Interviewer: The target is a polymerase nucleotidyl transferase domain-containing protein from Actinomycetota: MLVGERAEEVRVLLERLAAWAGRRPDVCALALVGSWARGAAGPTSDVDVVLLTTEPWRYVDHVDWLDDVGAVHLLQTRSWGAVTERRVALPSGLEVEFGIGSPSWASTDPVDPGTRRVVTDGLGVLHDPDGALARLVAAC

The starting nanobody, numbered sequentially along its chain, is: QLQLVESGGGLVQAGGSLRLSCTASGSTFSMGWFRQGPGKEREFVAYILWFSGTTYYADSVKGRFTISRDNAKNTLYLQMNSLKSEDTAVYYCAAWSLLTPGGLVWGKGTRVTVSS

Predicted starting complex, target first:
């Protein structure tokens, strides 16, 4: 698969995720991070997404939302401190890593050093109804 | 290589209006306006999602500022009405693209000065 063909698939995926997040009142932020956000992705690169929610348990303890986002397979669940990663696969074989956290991940009082590193490496805002991600970007 | 060029800044009386423009040299995904006032931290002003058109505004500008985009021209606009002295700042455009090395891209900024 050429990088351009994968880039178009990723763009379509991100549009779907943004629309999905807009239909979920508990989802307060959605952001693209990682290699796709910094422009360094290759044809096999995962898509890395941070999902901030007032109800993290909905996304950590359940799989029903994975159908909504187009995933056909859950590959791994792993904790990273305050963030829980859910790695999934789409029908094309594209892998998506959802980093699920609470709204405090984007706090600017103070900005967490790990969060600052993620943002400065590259961040694409997909859903931000309360402006938390925009304020975080400004503080970094 | 994504490049952002802001224009439309200037001196305006309080209560007046200005329209800022930001032209992107390539495809973008999301774009927004930020500002930095004298001696202040950079702050968010307004943001628009490229594919949905969803807009976000800082509380300090809601009802006074309107963000919009012309997809055909790859140009982001900020219509600023009812300007106040506290709106004095350098206004920066920011954008993201799937193909841009280094993640978020910032423009050079355009100065807005609101006089009483």
């Amino acid at each position: 698969m050429l990088v351009g063909e994968r880039a178009e698939e990723v763009r379509v995926l991100l549009e779907r995720l943004a629309a999905w997040a807009g239909r979920r009142p508990d989802v307060c932020a959605l952001a693209l991070v990682g290699s796709w956000a910094r422009g360094a992705a290759g044809p096999t690169s995962d898509v890395d997404v941070v999902l901030l929610t007032t109800e993290p348990w909905r996304y950590v303890d359940h799989v029903d939302w994975l159908d909504d986002v187009g995933a056909v397979h859950l590959l791994q669940t792993r904790s990273w401190g305050a963030v829980t990663e859910r790695r999934v696969a789409l029908p094309s074989g594209l892998e998506v890593e959802f980093g699920i956290g609470s709204p405090s991940w984007a706090s600017t009082d103070p900005v967490d050093p790990g969060t600052r590193r993620v943002v400065t490496d590259g961040l694409g805002v997909l859903h931000d109804p309360d402006g938390a991600l925009a304020r975080l970007v400004a503080a970094c | 290589q994504l490049q952002l060029v802001e224009s439309g800044g200037g001196l305006v009386q309080a209560g007046g209006s200005l329209r800022l423009s930001c032209t992107a040299s390539g495809s973008t995904f999301s774009m927004g306006w930020f500002r930095q006032g004298p001696g202040k931290e950079r702050e968010f002003v307004a943001y628009i999602l490229w594919f949905s058109g969803t807009t976000y505004y800082a509380d300090s500008v809601k009802g006074r500022f309107t963000i919009s985009r012309d997809n055909a021209k790859n140009t982001l606009y900020l219509q600023m009405n009812s300007l106040k002295s506290e709106d004095t700042a350098v206004y920066y455009c920011a954008a993201w693209s799937l193909l841009t090395p280094g993640g978020l891209v910032w423009g050079k900024g355009t100065r807005v000065t609101v006089s009483s």

Designer: All the structures and outcomes here are computed predictions, not measurements.

Interviewer: How does the nanobody edit Tyr47Val change binding to the target?

Designer: It erodes predicted binding, so Tyr47 stays. Valine replaces a broad aromatic ring with a short branched side chain, but neither version can be placed reliably on the target, so no contact explains the loss.

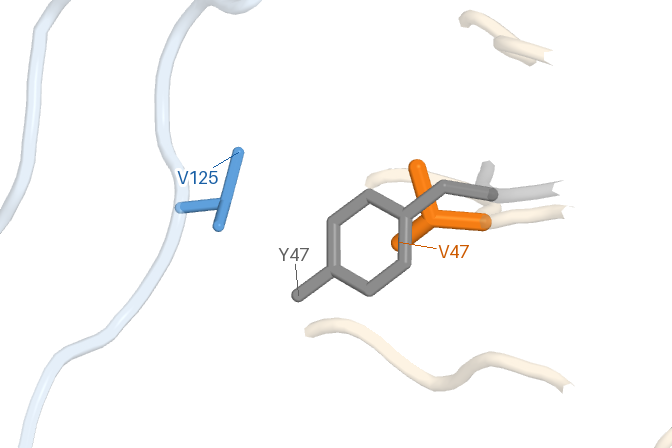
Binder edit Tyr47Val, with the old side chain in gray, the new one in orange and target Val125 in blue. Dashes in these pictures mark polar contacts in a single prediction; the discussion ignores those that don't recur across predictions.

Interviewer: Rate Leu49Gly as positive, negative, or null for affinity.

Designer: Negative, by the prediction, so Leu49 remains. Glycine removes a hydrophobic side chain and frees the backbone. With the binding arrangement uncertain before and after, I can't say whether either matters.

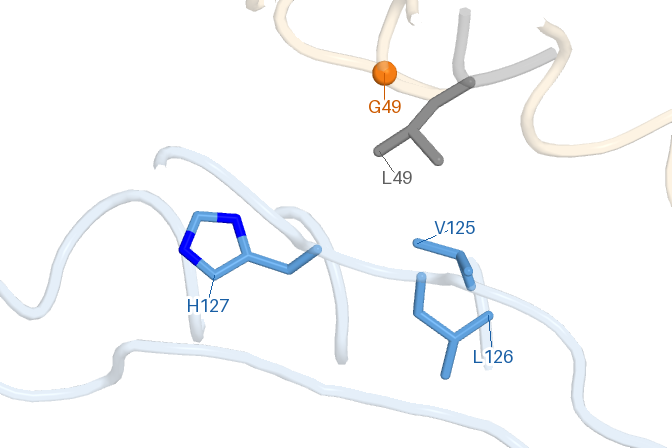
Binder edit Leu49Gly with target Val125, Leu126 and His127.

Interviewer: Is the Leu104Asn variant worth pursuing for binding?

Designer: Yes, it is predicted to bind better and becomes the best design so far. With leucine, the nanobody has no dependable placement. Now it has one, with Asn104 hydrogen bonding to the backbone of target Leu123. That loop plausibly suits an amide, which offers a bond that leucine's side chain cannot make.

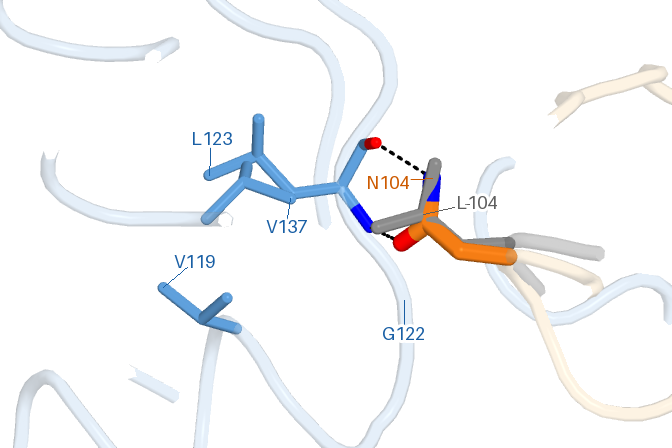
Binder edit Leu104Asn with target Val119, Gly122, Leu123 and Val137.

Interviewer: What does Phe51Val+Tyr56Arg+Gly103Met do to the strength of that complex?

Designer: It weakens it greatly in the model and is dropped. Beforehand, binder Phe51 rests on target Glu15 and Ala18, while binder Tyr56 lies against target Asp128 and Pro129 and hydrogen bonds to the Asp128 backbone. Binder Gly103 grazes target Ala37, Arg38, Asp121 and Gly122. Afterward, no clear placement remains. Lost aromatic packing or crowding by methionine could be responsible, but the effects can't be separated.

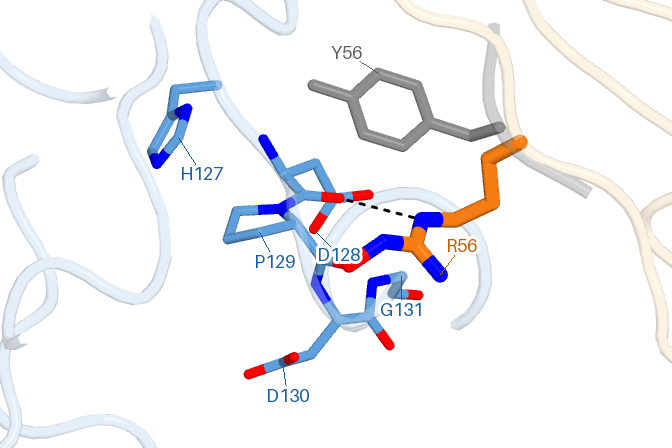
Binder edit Tyr56Arg with the target stretch from His127 to Gly131.

Interviewer: Explain briefly how Phe51Asn+Thr54Ser changes binding.

Designer: It lowers predicted binding, and neither edit is kept. Binder Thr54 has no consistent target contact, whereas Phe51 covers target Glu15 and Ala18. Losing the ring is the likelier cause, though that is an inference, and the variant's position on the target is unresolved.

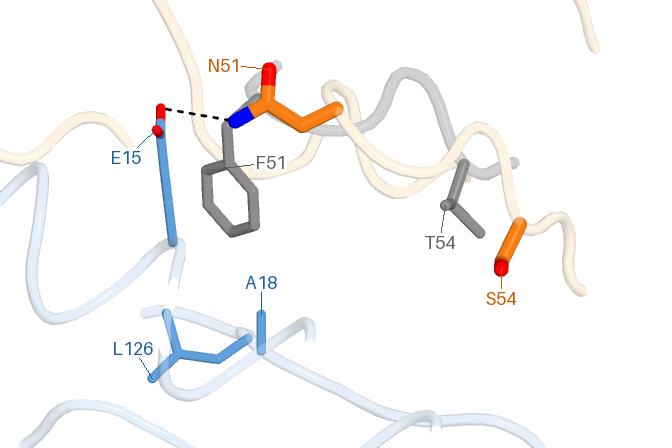
Binder edits Phe51Asn+Thr54Ser with target Glu15, Ala18 and Leu126.

Interviewer: Is Phe51Trp positive, negative, or null for affinity?

Designer: Negative, as computed, so phenylalanine stays. Its fit against target Glu15 and Ala18 gives way to an uncertain placement. Being aromatic is apparently not enough here, and ring size or shape may matter.

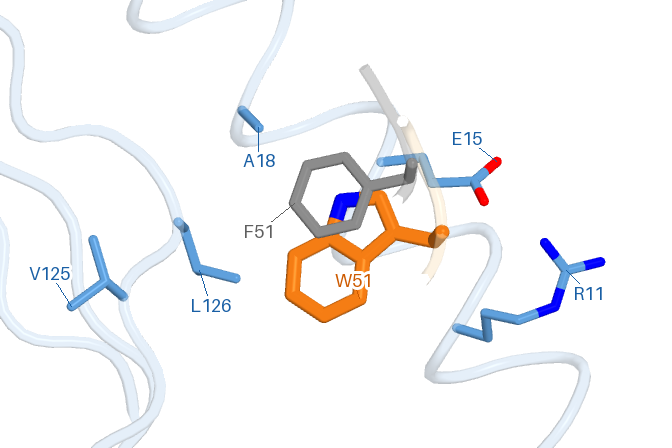
Binder edit Phe51Trp with target Arg11, Glu15, Ala18, Val125 and Leu126.

Interviewer: Is Tyr56Leu+Leu99Gly worth pursuing?

Designer: Yes, it is expected to bind far better, and both edits join Asn104 in the best design so far. Leu56 gives up tyrosine's hydrogen bond but still sits against target Asp128 and Pro129. Binder Leu99 has no lasting contact, while its replacement glycine brushes target Trp36 and Gly39.

Elsewhere, binder Phe44 now meets target Arg135, and binder Trp50 meets target Leu14. Trimming bulk may let the nanobody settle more closely, but neither edit can take the credit alone.

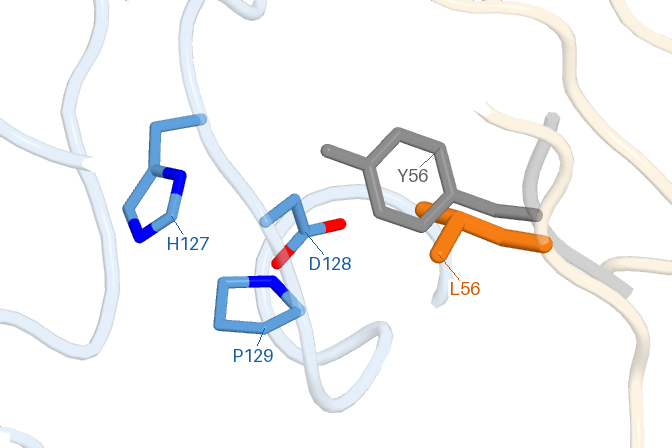
Binder edit Tyr56Leu with target His127, Asp128 and Pro129.

Interviewer: On this background, what does Phe51Trp do to the strength of the complex?

Designer: Nothing notable in the prediction, so it isn't adopted. Tryptophan keeps the contacts with target Glu15 and Ala18 and also reaches Val125 and Leu126. However, binder Phe44 leaves target Arg135, and binder Leu56 leaves target Pro129. The gains and losses may cancel.

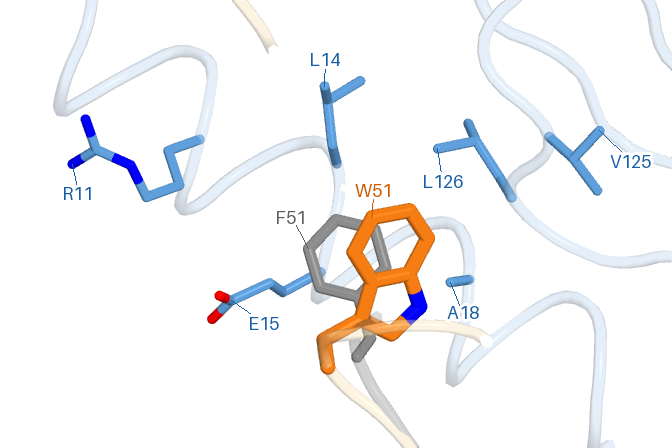
Binder edit Phe51Trp with target Glu15, Ala18, Val125 and Leu126.

Interviewer: How does Gly102Tyr change binding?

Designer: It sharply erodes predicted binding, so Gly102 stays. Either residue makes a backbone-to-backbone hydrogen bond with target Arg38. The losses appear elsewhere: binder Trp96 no longer bonds to the backbone of target Ala37, and binder Phe44 loses its packing against target Arg135. I infer that the binder loop needs glycine's small size or flexibility to seat its neighbors.

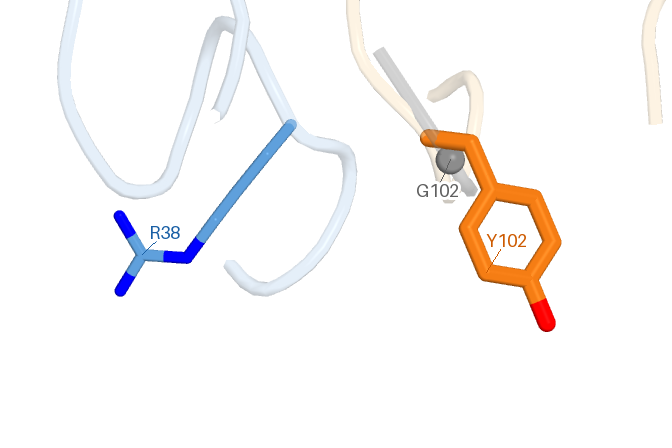
Binder edit Gly102Tyr with target Arg38.

Interviewer: How would you rate Tyr47Leu+Leu98Met+Gly103Leu for affinity?

Designer: Strongly negative in the model, and the set is discarded. Before the edits, binder Tyr47 leans on target Val125, binder Leu98 nestles among target Val10, Arg11, Leu14 and Trp36, and binder Gly103 skims the surface. Afterward, the complex has no reliable arrangement. Both steps that enlarge Gly103 so far fare badly, which suggests limited room, but each also changes other contacting residues.

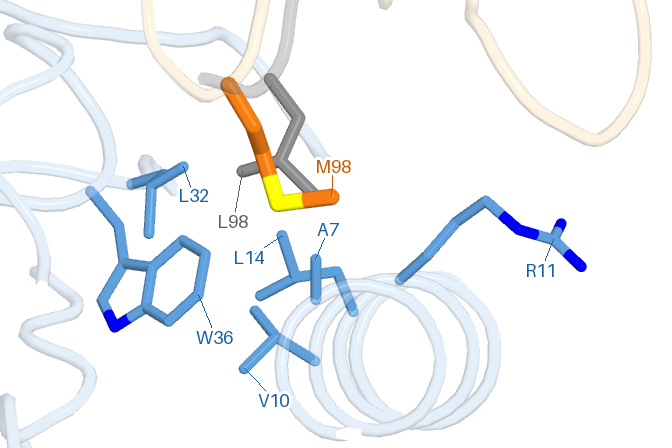
Binder edit Leu98Met with target Val10, Arg11, Leu14 and Trp36.

Interviewer: Is the Phe51Arg+Leu56Met variant worth pursuing?

Designer: No, it is predicted to bind far worse. Arg51 adds a salt bridge with target Glu15 but loses phenylalanine's contact with Ala18. Met56, like leucine, touches target Asp128 and Pro129. Binder Phe29 gains packing with target Leu126, and binder Tyr47 gains a hydrogen bond to target Asp128 and packing with Ala134.

Against that, binder Leu49 parts from target Val125, and binder Trp50 from target Leu14. An exposed salt bridge may be poor compensation for hydrophobic packing, though these contacts don't fully explain so large a drop.

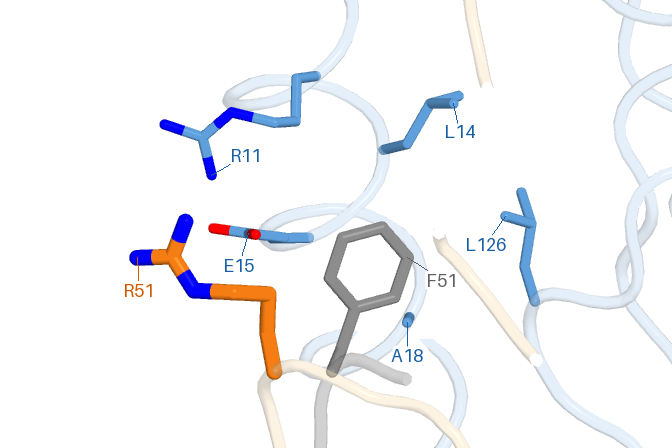
Binder edit Phe51Arg with target Leu14, Glu15, Ala18 and Leu126.

Interviewer: What does Trp96Phe do to the strength of the complex?

Designer: It strengthens the modelled complex and is carried forward. Both rings lie against target Leu32, Ala37 and Gly124. Phenylalanine cannot make tryptophan's hydrogen bond to the Ala37 backbone, but it adds contact with target Leu123. The smaller ring seems to fit this largely nonpolar patch well enough to outweigh the lost bond.

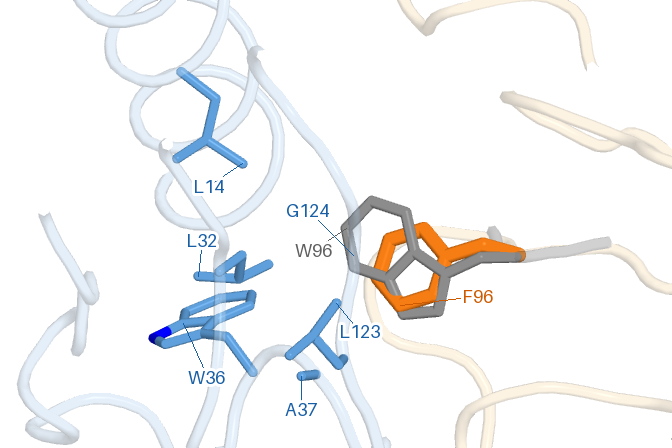
Binder edit Trp96Phe with target Leu32, Ala37, Leu123 and Gly124.

Interviewer: Explain how Leu49Tyr+Phe51Asn+Gly99Glu changes binding.

Designer: It cuts predicted binding severely, so none of it is retained. In the best design so far, Leu49 contacts target Val125, Phe51 contacts target Arg11 and Glu15, and Gly99 lightly touches target Trp36 and Gly39. The variant can't be positioned with confidence. Added bulk, a lost ring and a new charge arrive together, and any could contribute.

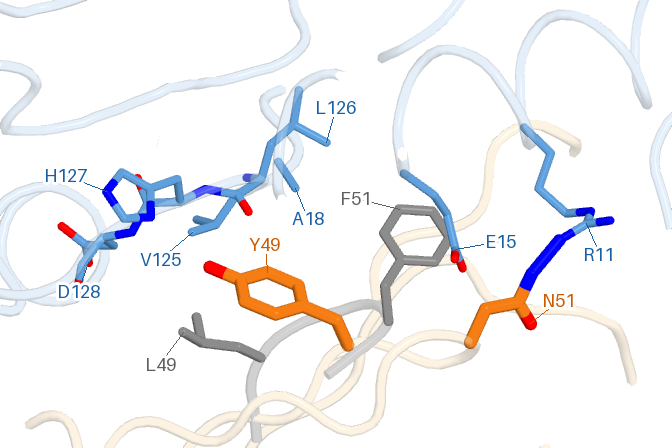
Binder edits Leu49Tyr+Phe51Asn with target Arg11, Glu15, Ala18 and Val125.

Interviewer: Rate Ser30Gln+Phe51Trp as positive, negative, or null.

Designer: Negative for predicted affinity, so the pair is set aside. Unlike serine, which has no stable contact, Gln30 packs against target Val125 and hydrogen bonds to its backbone. Binder Tyr47 also gains a bond to the backbone of target Asp128. But Trp51 touches target Ala18 instead of Arg11 and Glu15. That shift along the helix may cost more than the new bonds return.

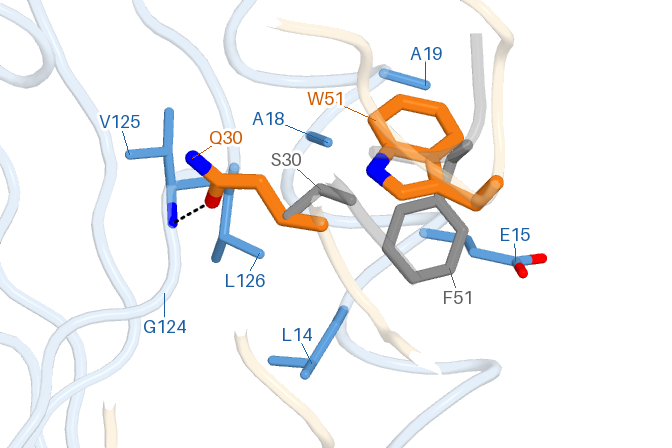
Binder edits Ser30Gln+Phe51Trp with target Glu15, Ala18, Val125 and Leu126.

Interviewer: Is Phe51Trp alone worth pursuing, now that Phe96 is in place?

Designer: No, it is expected to bind worse, and Phe51 stays. Tryptophan holds on to target Glu15 and trades Arg11 for Ala18 and Leu126. The contacts don't make the reason clear, but the larger ring's reach again brings no benefit.

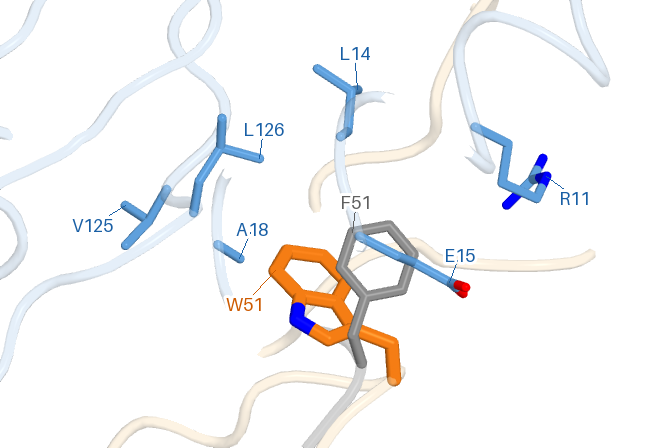
Binder edit Phe51Trp with target Arg11, Glu15, Ala18 and Leu126.

Interviewer: What does Trp50Asp+Thr100Val+Pro101Glu do to the strength of the complex?

Designer: It strengthens it in the prediction, and all three edits are kept. Binder Trp50 rests on target Leu14 and Leu126, while Thr100 and Pro101 only graze target Arg38 and Gly39. Afterward, Asp50 and Glu101 have no persistent target contact, and Val100 just reaches target Val3.

Backbone pairing also shifts: binder Gly103 gains a hydrogen bond with target Ala37, while binder Gly102 loses its bond with target Arg38. Replacing a rigid proline might let the loop settle differently, but no edit is isolated, and the contacts don't explain why losing tryptophan is tolerated.

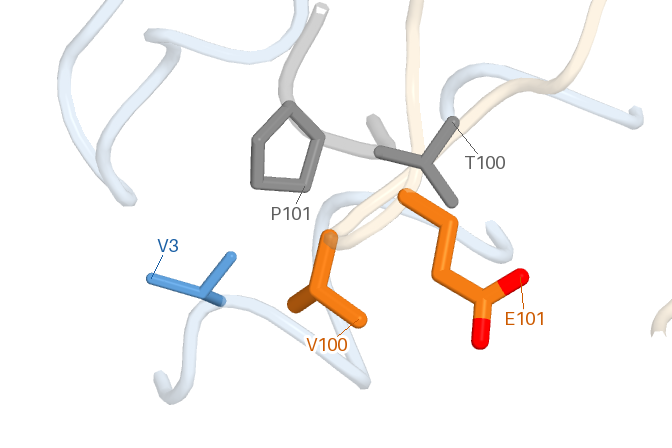
Binder edits Thr100Val+Pro101Glu with target Val3, the old binder laid onto the new pose.

Interviewer: Which design is best overall?

Designer: The one carrying Trp50Asp+Tyr56Leu+Trp96Phe+Leu99Gly+Thr100Val+Pro101Glu+Leu104Asn. It is predicted to bind far better than the start, with a confidently modelled interface. Its sequence is: QLQLVESGGGLVQAGGSLRLSCTASGSTFSMGWFRQGPGKEREFVAYILDFSGTTLYADSVKGRFTISRDNAKNTLYLQMNSLKSEDTAVYYCAAFSLGVEGGNVWGKGTRVTVSS

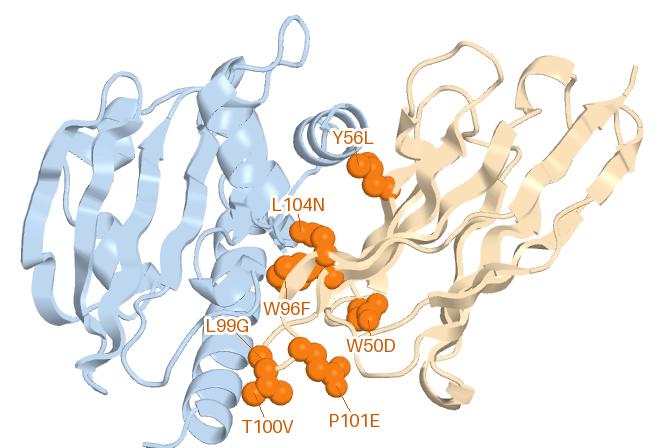
The whole final complex, with the target in pale blue, the binder in pale orange and side chains that differ from the start as orange spheres.

Interviewer: What does this target want from a binder?

Designer: The predictions favor closely fitting hydrophobic side chains, together with hydrogen bonds to the target's backbone. Binder position 96 prefers phenylalanine to tryptophan against target Leu32, Ala37, Leu123 and Gly124. At 51, nothing tried beats phenylalanine against target Glu15 and Ala18. Binder Leu98 covers target Val10, Arg11 and Leu14, while binder Tyr47 and Leu49 share target Val125, with the tyrosine also bonding to Asp128.

Other binder residues extend the interface, though no step tests them. Phe29 meets target Leu14 and Leu126, while Phe34, Phe44 and Trp106 line the target helix bearing Ala134, Val137 and Ala138, and Arg42 bonds to the backbone of target Ala138.

In the binder loop, the predictions favor an amide at 104 for the backbone of target Leu123, and glycines at 102 and 103, which end up paired with the backbones of target Gly39 and Ala37, respectively. They argue against bulk at 102 and probably 103, against shrinking 47 or 49, and against tryptophan at 51. Smaller or polar residues at 51 also fare poorly, though only combinations test them. Here, a new hydrogen bond or salt bridge does not by itself signal better predicted binding.